# Nanobody mutations at a histidine-rich site on 6-carboxy-5,6,7,8-tetrahydropterin synthase

The most distinctive residue of this site is a loop tyrosine of the target, 6-carboxy-5,6,7,8-tetrahydropterin synthase. Its side chain offers both an aromatic ring and a polar hydroxyl, so a binder can meet it with apolar surface, with a hydrogen bond, or with both. Around it lie several histidines, a methionine and a run of small strand residues. The binder is a nanobody, and its working design changes only when a round improves on it. All structures and binding effects described here are computed predictions; none has been measured.

Target sequence, which may be one domain of the protein: MFTLGVRDHVMIAHSFRGEIFGPAQRLHGATYVVDVEFKRRALDDDGLVVDIGLAHQALKAALEPLAYRNLDDLPEFAGRNTTTEFLARHIHGRMAAAIDAGDLGASASGIDAIRIVLHESHVAWAAFEGPVGDAARAG

Starting nanobody sequence: QVQLQESGGGLVQAGGSLRLSCAASGNSFDLISLGWYRQAPGKEREFVAAIDEGGRTIYADSVKGRFTISRDNAKNTVYLQMNSLKPEDTAVYYCASDFLDYWGQGTQVTVSS

This is the structural model for those sequences.
Amino acid sequence: MFTLGVRDHVMIAHSFRGEIFGPAQRLHGATYVVDVEFKRRALDDDGLVVDIGLAHQALKAALEPLAYRNLDDLPEFAGRNTTTEFLARHIHGRMAAAIDAGDLGASASGIDAIRIVLHESHVAWAAFEGPVGDAARAG
Amino acid sequence: QVQLQESGGGLVQAGGSLRLSCAASGNSFDLISLGWYRQAPGKEREFVAAIDEGGRTIYADSVKGRFTISRDNAKNTVYLQMNSLKPEDTAVYYCASDFLDYWGQGTQVTVSS
């Protein structure tokens, strides 16, 4: 598939429940470098996967509710560990909703999948990839 | 590797001020954000503040309005300006990177009443 990627970052604070998490059981700062890869089997009539400017804007909007917050205080995450894997899937859902809302332009309905990568460091990351739009409904 | 070195700690009277510094070096990806933590005698380490490379910040509720975190990207240095200090602010203060568990050696802050 053709791929277009955009990158941003998000700084949050959170804590995890469970002895396996050791020091991360206490409130700590966490910054992720976030990659969003839009995947398309066929280019649109302009030869694009997606408008890169709109892709940047949509990613920024998807991160805004999380940015510079203590995620432990967000009701939508109550009772959940906001692990890197969990947040990758959550951000995927926000980006999928942005496509459905037309925020990435009319031709973006032809996007087949999105991959979200949250980098914890230059050597560690977690990702979620899943279908979007008509591909999600068909699959 | 990330290396972090704190300085600026000392003894100060309640109501006074101190400015801590953290000189950082390492991979720029791992230094996008830096934070301050503190550990009082007999207590668990606690979050104080964090700042990203763009200057946006998060503060613990206990220090909001009294402490200011700032950053000089040209020097790879993060600062903690501590005003209106209280005896309960007495602790060893650590600079740390996110996720990587890289810590400086710590600098002692003692606030006398």

Numbering runs sequentially along each chain and does not follow an antibody scheme.

The tyrosine is Y68. In the starting design, the binder's CDR2 meets it with D52, which hydrogen-bonds to it, and with R56 and I58, which lie against it. I58 also covers the target's M11, I12 and A13, and D52 hydrogen-bonds to H9. From CDR1, F29 and D30 reach H122, I32 covers H9, and S33 hydrogen-bonds to T31. From CDR3, D98 and F99 meet the strand around A30 and T31. The binder's framework contributes too: E44 forms a salt bridge with the target's R26, while Y37 and F47 rest against H28.

## Round 1: N27Y and S33K

N27Y and S33K, both in the binder's CDR1, are together predicted to be strongly harmful, and the working design stays as it is. Before the change, N27 comes only marginally near the target's H122, while S33 sits against T31 and hydrogen-bonds to it. The model gives no reliable placement for the double mutant, so its new contacts are unknown. Lysine is much larger than serine and carries a charge, which may suit the space beside T31 poorly. The pairing leaves the share of N27Y open.

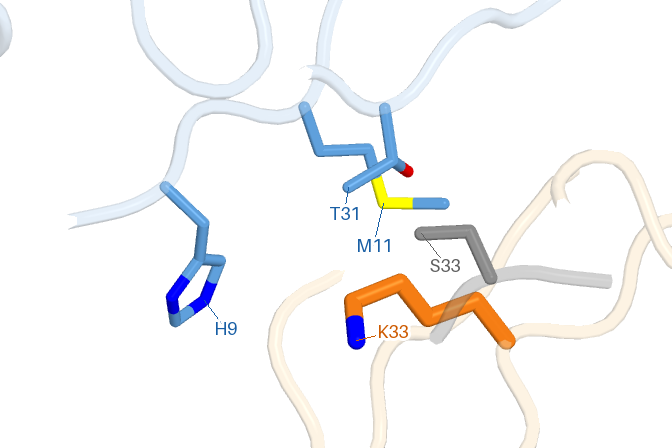
Close-up of S33K, with the old side chain in gray, the new one in orange and the target's H9, M11 and T31 in blue. In every panel, a dashed line is a polar contact in that particular model; the description keeps to bonds found in a majority of the models.

## Round 2: R56F and D98F

R56F in CDR2 and D98F in CDR3 underperform the working design in silico, by a clear but not extreme margin, and are not kept. F56 still lies against the target's Y68, as R56 does. At position 98 more changes: D98 hydrogen-bonds to the T31 side chain and to the backbone of A30 and T31, whereas F98 only touches G29. Phenylalanine has no polar group to replace those bonds, a likely part of the loss. Elsewhere, F99 gains contact with V33 and H119, while F29 lets go of H119 and S121 and D52 loses its hydrogen bond to H9.

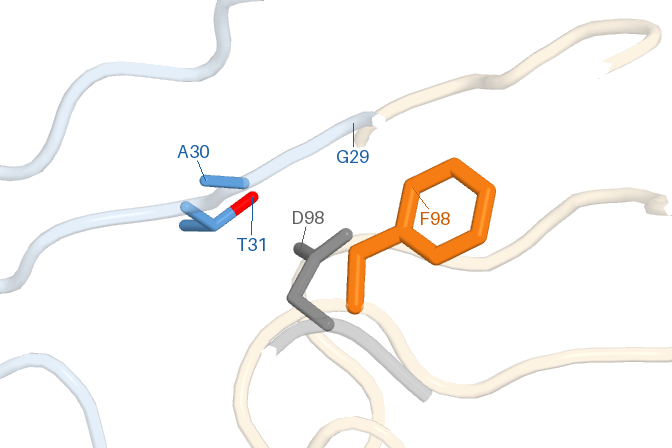
Close-up of D98F, with the target's G29, A30 and T31.

## Round 3: G54D and L100G

With G54D in CDR2 and L100G in CDR3, predicted affinity rises plainly, and both mutations enter the working design. Neither original residue has a lasting contact with the target. Their replacements add little directly: D54 comes just within reach of Y68, and G100 just within reach of H122. Other binder residues shift more. R56 gains a salt bridge with the target's E64, F47 reaches G29 and F99 reaches V33, while F29 loses H119 and S121 and D52 loses its bond to H9. Several of these shifts also appear in round 2, so they don't account for the gain, and the contacts leave it largely unexplained.

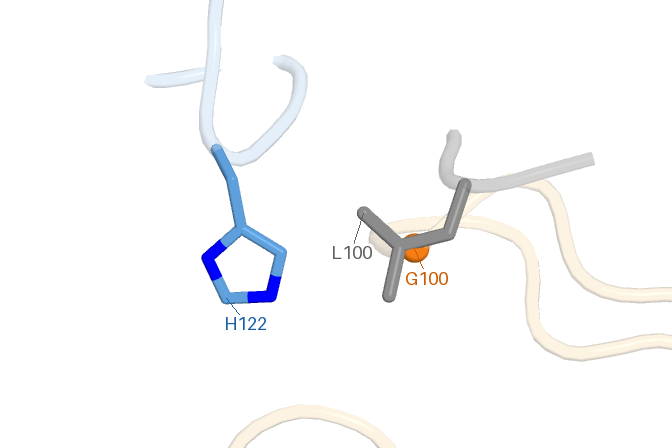
Close-up of L100G, with the old binder laid onto the new pose and the target's H122 drawn.

## Round 4: I32P and R56A

I32P in CDR1 and R56A in CDR2 are together predicted to be strongly harmful, so the working design is unchanged. I32 covers the target's H9, and R56 pairs with E64 and lies against Y68. The variant's pose is too uncertain to show what replaces these contacts. Proline has a smaller apolar side chain than isoleucine and may cover H9 less well. Whether R56A adds to the damage can't be told from this pair.

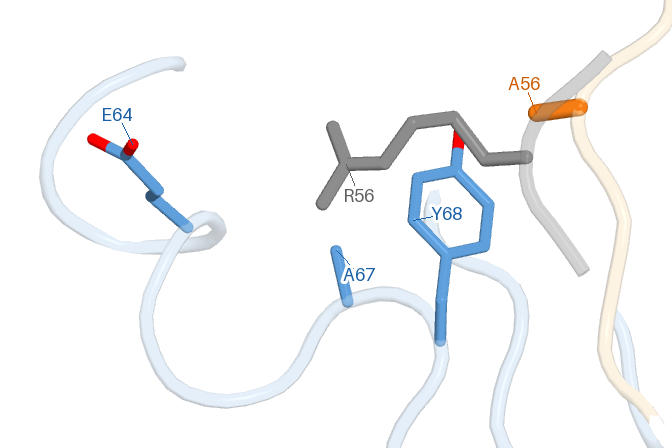
Close-up of R56A, with the target's E64, A67 and Y68.

## Round 5: F29K and I51T

Predicted affinity falls sharply with F29K in CDR1 and I51T in CDR2, and neither is carried forward. In the working design, F29 rests against the target's V33, and I51 makes only a glancing approach to M11. No dependable pose emerges for the variant. Lysine would bring a positive charge to a place where an aromatic ring meets an apolar valine, which is a plausible source of trouble, though I51T may contribute.

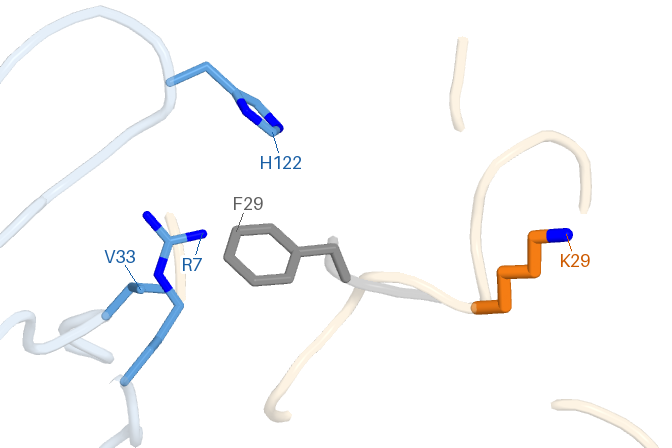
Close-up of F29K, with the variant laid onto the earlier design's pose and the target's R7, V33 and H122 drawn.

## Round 6: F29Q and F99L

The pair F29Q, in CDR1, and F99L, in CDR3, underperforms by a wide margin in silico, leaving the working design in place. F29 still meets only V33. F99 has a much broader role, lying against the target's T31, V33, H119, E120, S121 and H122. Where the mutant side chains settle is unclear. Leucine is smaller than phenylalanine and has no aromatic ring, so it probably fills this region less completely; the effect of F29Q can't be separated.

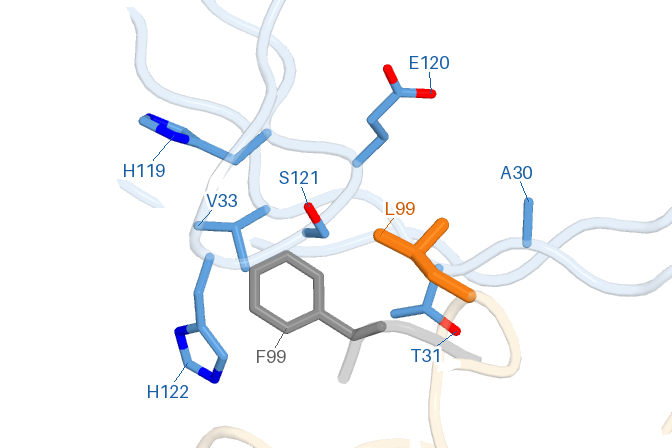
Close-up of F99L, with the variant laid onto the earlier design's pose and the target's A30, T31, V33, H119, E120, S121 and H122 drawn.

## Round 7: D52W and D98R

D52W in CDR2 and D98R in CDR3 are jointly predicted to be very harmful, and the working design stands. D52 hydrogen-bonds to the target's Y68 and also touches M11, while D98 lies against G29 and A30. The modelled variant has no trustworthy arrangement at the site. Both mutations remove a compact acidic group and install something far larger, so crowding and lost polarity are reasonable suspects, without a way to rank the two.

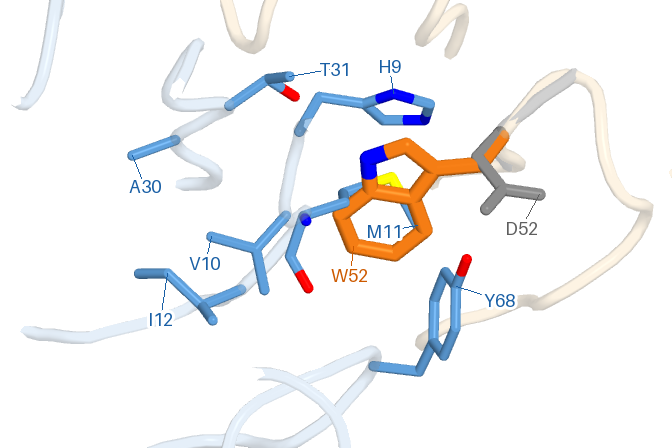
Close-up of D52W, with the variant laid onto the earlier design's pose and the target's H9, V10, M11, I12, A30, T31 and Y68 drawn.

## Round 8: I32G

I32G, a single mutation in CDR1, brings a large fall in predicted affinity and is dropped. The isoleucine's role is simple: it covers the target's H9 with apolar surface. Glycine has no side chain to do this, which probably explains the loss, although the variant's own pose can't be resolved with confidence. Because nothing else changes, the predicted effect belongs to this position alone.

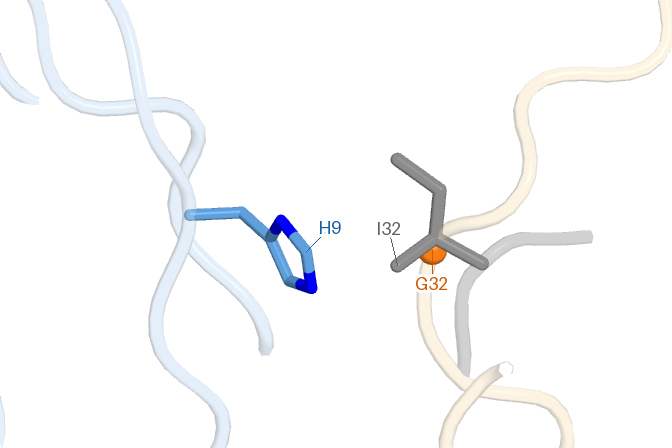
Close-up of I32G, with the target's H9.

## Round 9: I58T

I58T, alone in CDR2, is predicted to be severely harmful, so isoleucine remains in the working design. I58 lies against the target's M11, I12, A13 and Y68, a largely apolar surface. Threonine is smaller and more polar, and it likely covers that surface less well. The model doesn't settle on a reliable pose for the variant, so this reading rests on the old contacts.

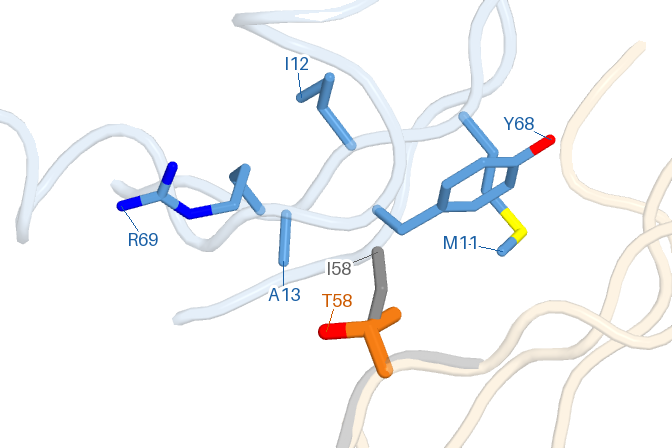
Close-up of I58T, with the target's M11, I12, A13, Y68 and R69.

## Round 10: D30P and D54Y

Together, D30P in CDR1 and D54Y in CDR2 greatly underperform the working design in silico and are set aside. D30 touches the target's H122 and hydrogen-bonds to it; D54 has only a marginal approach to Y68. The new contacts can't be read with any certainty. Proline's side chain is apolar and can't replace the aspartate's hydrogen bond, which may account for part of the fall. The contribution of D54Y remains unknown.

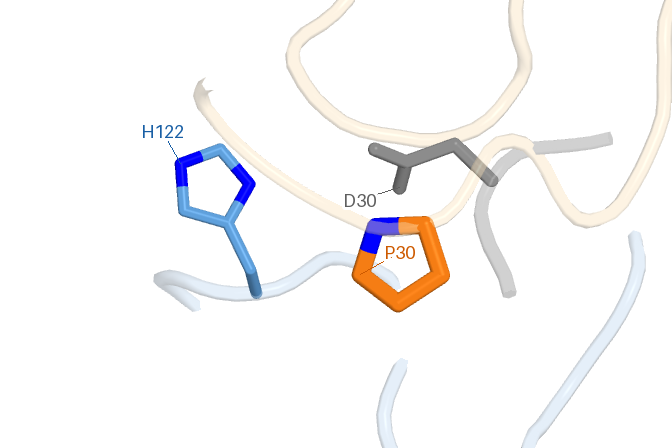
Close-up of D30P, with the target's H122.

## Round 11: I51L and F99Y

I51L in CDR2 and F99Y in CDR3 lower predicted affinity plainly, though not drastically, and the working design is retained. L51 keeps the same slight approach to the target's M11. Y99 still lies against V33, H119, E120, S121 and H122 and gains a hydrogen bond to the backbone of S121, but it gives up T31. Around it, S33 and D52 both lose contact with M11, the backbone of R45 loses its hydrogen bond to R26, and I58 picks up R69. The added hydroxyl makes the ring more polar, and its new bond apparently doesn't repay the contacts lost.

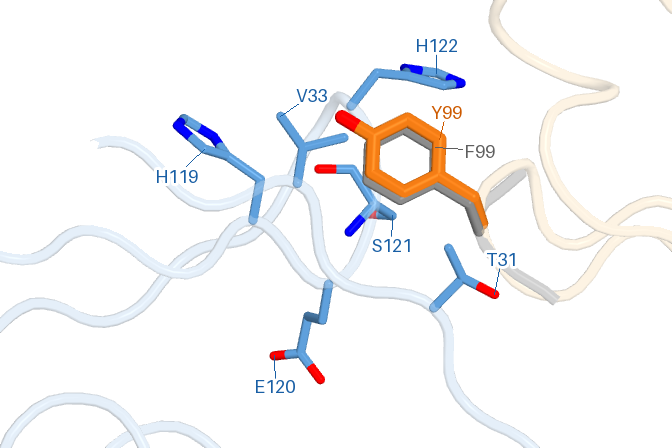
Close-up of F99Y, with the target's T31, V33, H119, E120, S121 and H122.

## Round 12: S33W and D54A

S33W in CDR1 and D54A in CDR2 are predicted to be highly harmful as a pair, and the working design does not change. S33 sits between contacts with the target's M11 and T31 and hydrogen-bonds to T31, while D54 merely approaches Y68. No pose for the variant is secure enough to interpret. Tryptophan is far bulkier than serine, so poor fit at position 33 is a reasonable inference, with D54A's part undecided.

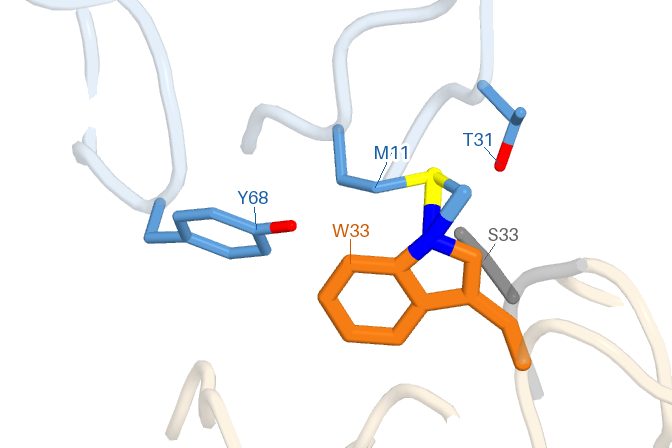
Close-up of S33W, with the target's M11, T31 and Y68.

## Round 13: D30A and F99W

For D30A in CDR1 and F99W in CDR3, the predicted loss of affinity is large, and both are discarded. Here the new contacts are visible. A30 has no lasting contact with the target, so the bond from D30 to H122 is gone. W99 moves to M11, G29 and A30 and hydrogen-bonds to T31, abandoning V33, H119, E120, S121 and H122. The backbone of R45 also loses its bond to R26. Tryptophan is aromatic but larger than phenylalanine, and may simply be too big to keep the original position.

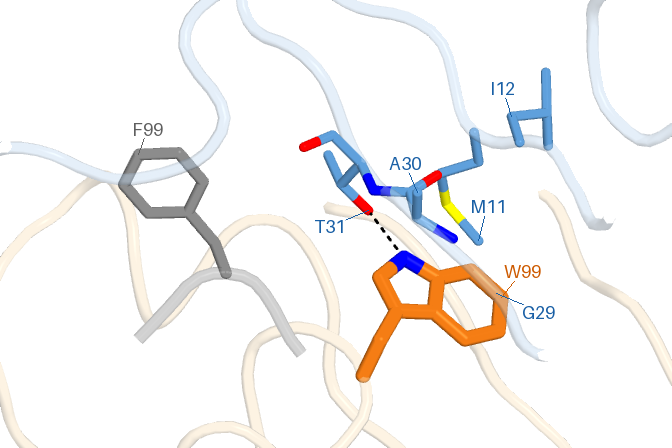
Close-up of F99W, with the old binder laid onto the new pose and the target's M11, I12, G29, A30 and T31 drawn.

## Round 14: F29S and D98E

F29S in CDR1 and D98E in CDR3 clearly outperform the working design in silico, and both are carried forward. S29 exchanges the phenylalanine's contact with V33 for a hydrogen bond to the target's H122. E98 keeps the contact with G29 and A30, and its backbone now bonds to the backbone of T31. G100 gains a similar backbone bond with E120, while D30 keeps its hydrogen bond to H122 but no longer lies against it. A small polar residue plausibly suits the histidine, but the gain can't be divided between the mutations.

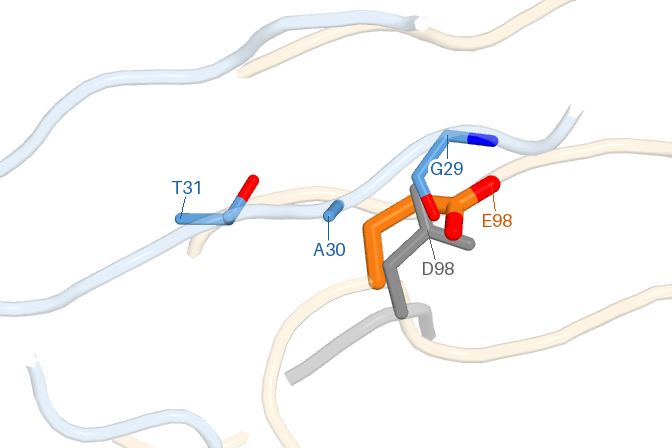
Close-up of D98E, with the target's G29, A30 and T31.

## Round 15: E98T and F99V

E98T and F99V, neighbors in CDR3, send predicted affinity down steeply, and the working design keeps E98 and F99. E98 touches the target's G29 and A30, with its backbone bonded to that of T31; F99 spans T31, V33, H119, E120, S121 and H122. What the variant does instead is not reliably modelled. Valine is smaller than phenylalanine and not aromatic, so reduced coverage is likely, while the role of E98T stays unresolved.

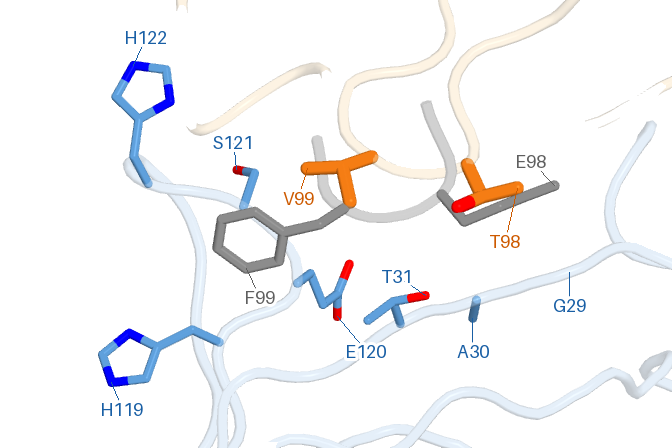
Close-up of F99V and E98T, with the target's G29, A30, T31, H119, E120, S121 and H122.

## Round 16: D52E and F99G

D52E in CDR2 and F99G in CDR3 are predicted to be profoundly harmful together, and neither is adopted. D52 touches the target's M11 and Y68 and hydrogen-bonds to Y68, and F99 retains its broad contact across the strands and H122. The mutant's contacts can't be established. Glycine removes the whole aromatic side chain, which is probably costly; D52E preserves the charge but adds length, and its effect is hidden by the pairing.

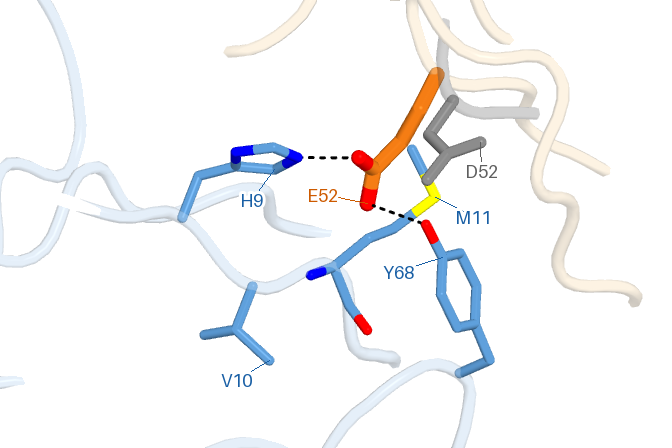
Close-up of D52E, with the target's H9, V10, M11 and Y68.

## Round 17: I51L and D52E

I51L and D52E, adjacent in CDR2, fall far below the working design in predicted affinity, and it remains unchanged. I51 only approaches the target's M11, whereas D52 touches M11 and Y68 and hydrogen-bonds to Y68. Again the pose is too doubtful to describe. Glutamate is longer than aspartate, and that extra length may fit badly here. D52E is common to this round and the last, but since it never appears alone, the evidence is suggestive only.

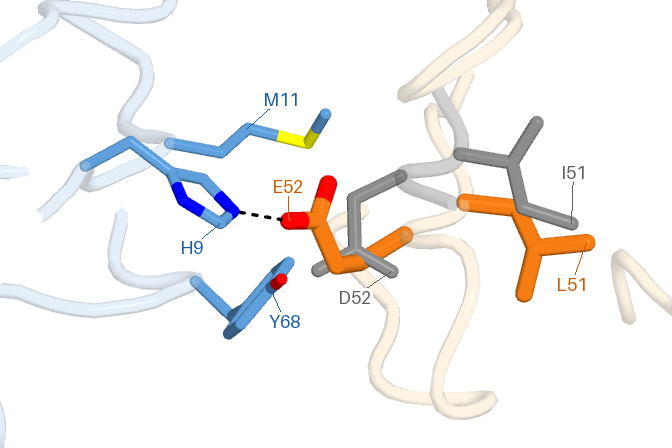
Close-up of D52E and I51L, with the target's H9, M11 and Y68.

## Round 18: R56G

R56G, a single mutation in CDR2, is predicted to be very helpful: the variant outperforms the working design by a wide margin in silico and replaces it. By this stage R56 lies against the target's Y68 and hydrogen-bonds to it. G56 only skims M11 and Y68. The design therefore improves while losing direct contact, and the contacts listed for this position don't explain why. Glycine does remove a large, charged side chain, so relief from poor fit is possible but unproven. Alanine at this position fails in round 4, but there it accompanies I32P in an earlier working design.

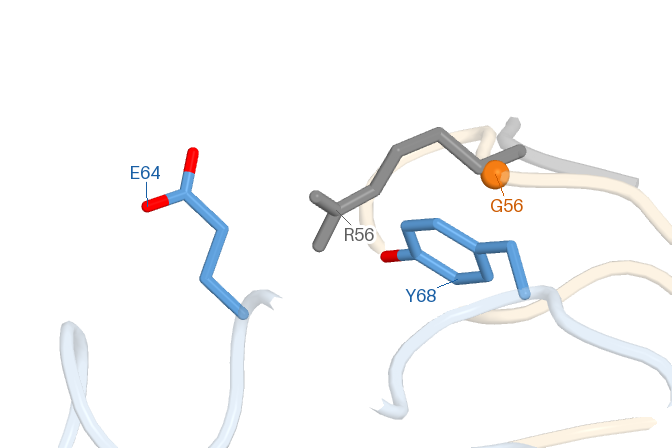
Close-up of R56G, with the target's E64 and Y68.

## The final design

The last working design is the best overall, with predicted affinity far above the start. It carries F29S, G54D, R56G, D98E and L100G.

Final nanobody sequence: QVQLQESGGGLVQAGGSLRLSCAASGNSSDLISLGWYRQAPGKEREFVAAIDEDGGTIYADSVKGRFTISRDNAKNTVYLQMNSLKPEDTAVYYCASEFGDYWGQGTQVTVSS

Its modelled interface is confident. S29 and D30 hydrogen-bond to the target's H122, and D54 to H9, which I32 and E53 also touch. D52 and I58 hold the Y68 and M11 region, F99 covers T31 through H122, and E44 keeps its salt bridge with R26. Whether the design binds in reality is unknown.

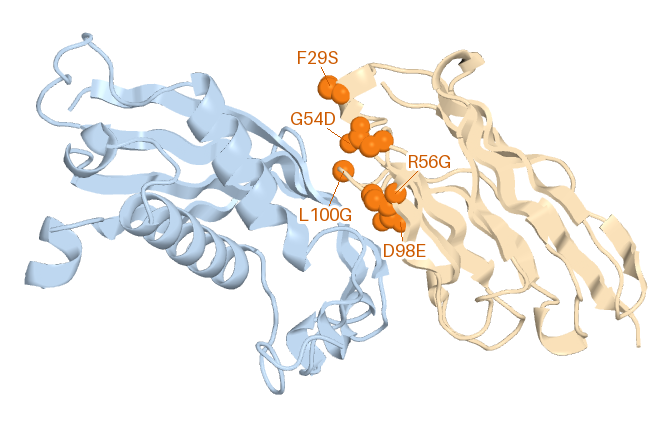
The whole final complex, with the target in pale blue, the binder in pale orange and the side chains that differ from the start as orange spheres.

## What this target wants from a binder

The predictions favor apolar side chains at two CDR2 and CDR1 positions: isoleucine at 58, over M11, I12, A13 and Y68, and isoleucine at 32, over H9. These are the firmest lessons, because I58T and I32G each fail alone.

At position 99, they favor phenylalanine across T31, V33, H119, E120, S121 and H122. Leucine, valine, glycine, tyrosine and tryptophan all do worse there, though always beside a second mutation; tyrosine's round shows the mildest loss. Aspartate at 52, facing Y68, looks similarly hard to replace, even by glutamate, but it too is tested only in pairs.

Near H122 and T31, small or polar residues look best: aspartate at 30, serine at 33 and, more tentatively, serine at 29. Large side chains at 33 are best avoided, as is lysine at 29. At 98, an acid is favored, with glutamate arriving in a successful pair and phenylalanine, arginine and threonine all in unsuccessful ones.

The clearest surprise is position 56, where glycine is strongly favored over an arginine that makes more contact with Y68. More contact is not always better in these predictions. Aspartate at 54 and glycine at 100 also belong to the best design, but their separate value is unknown. The framework contacts from Y37, E44 and F47 are never varied, so their importance remains an assumption.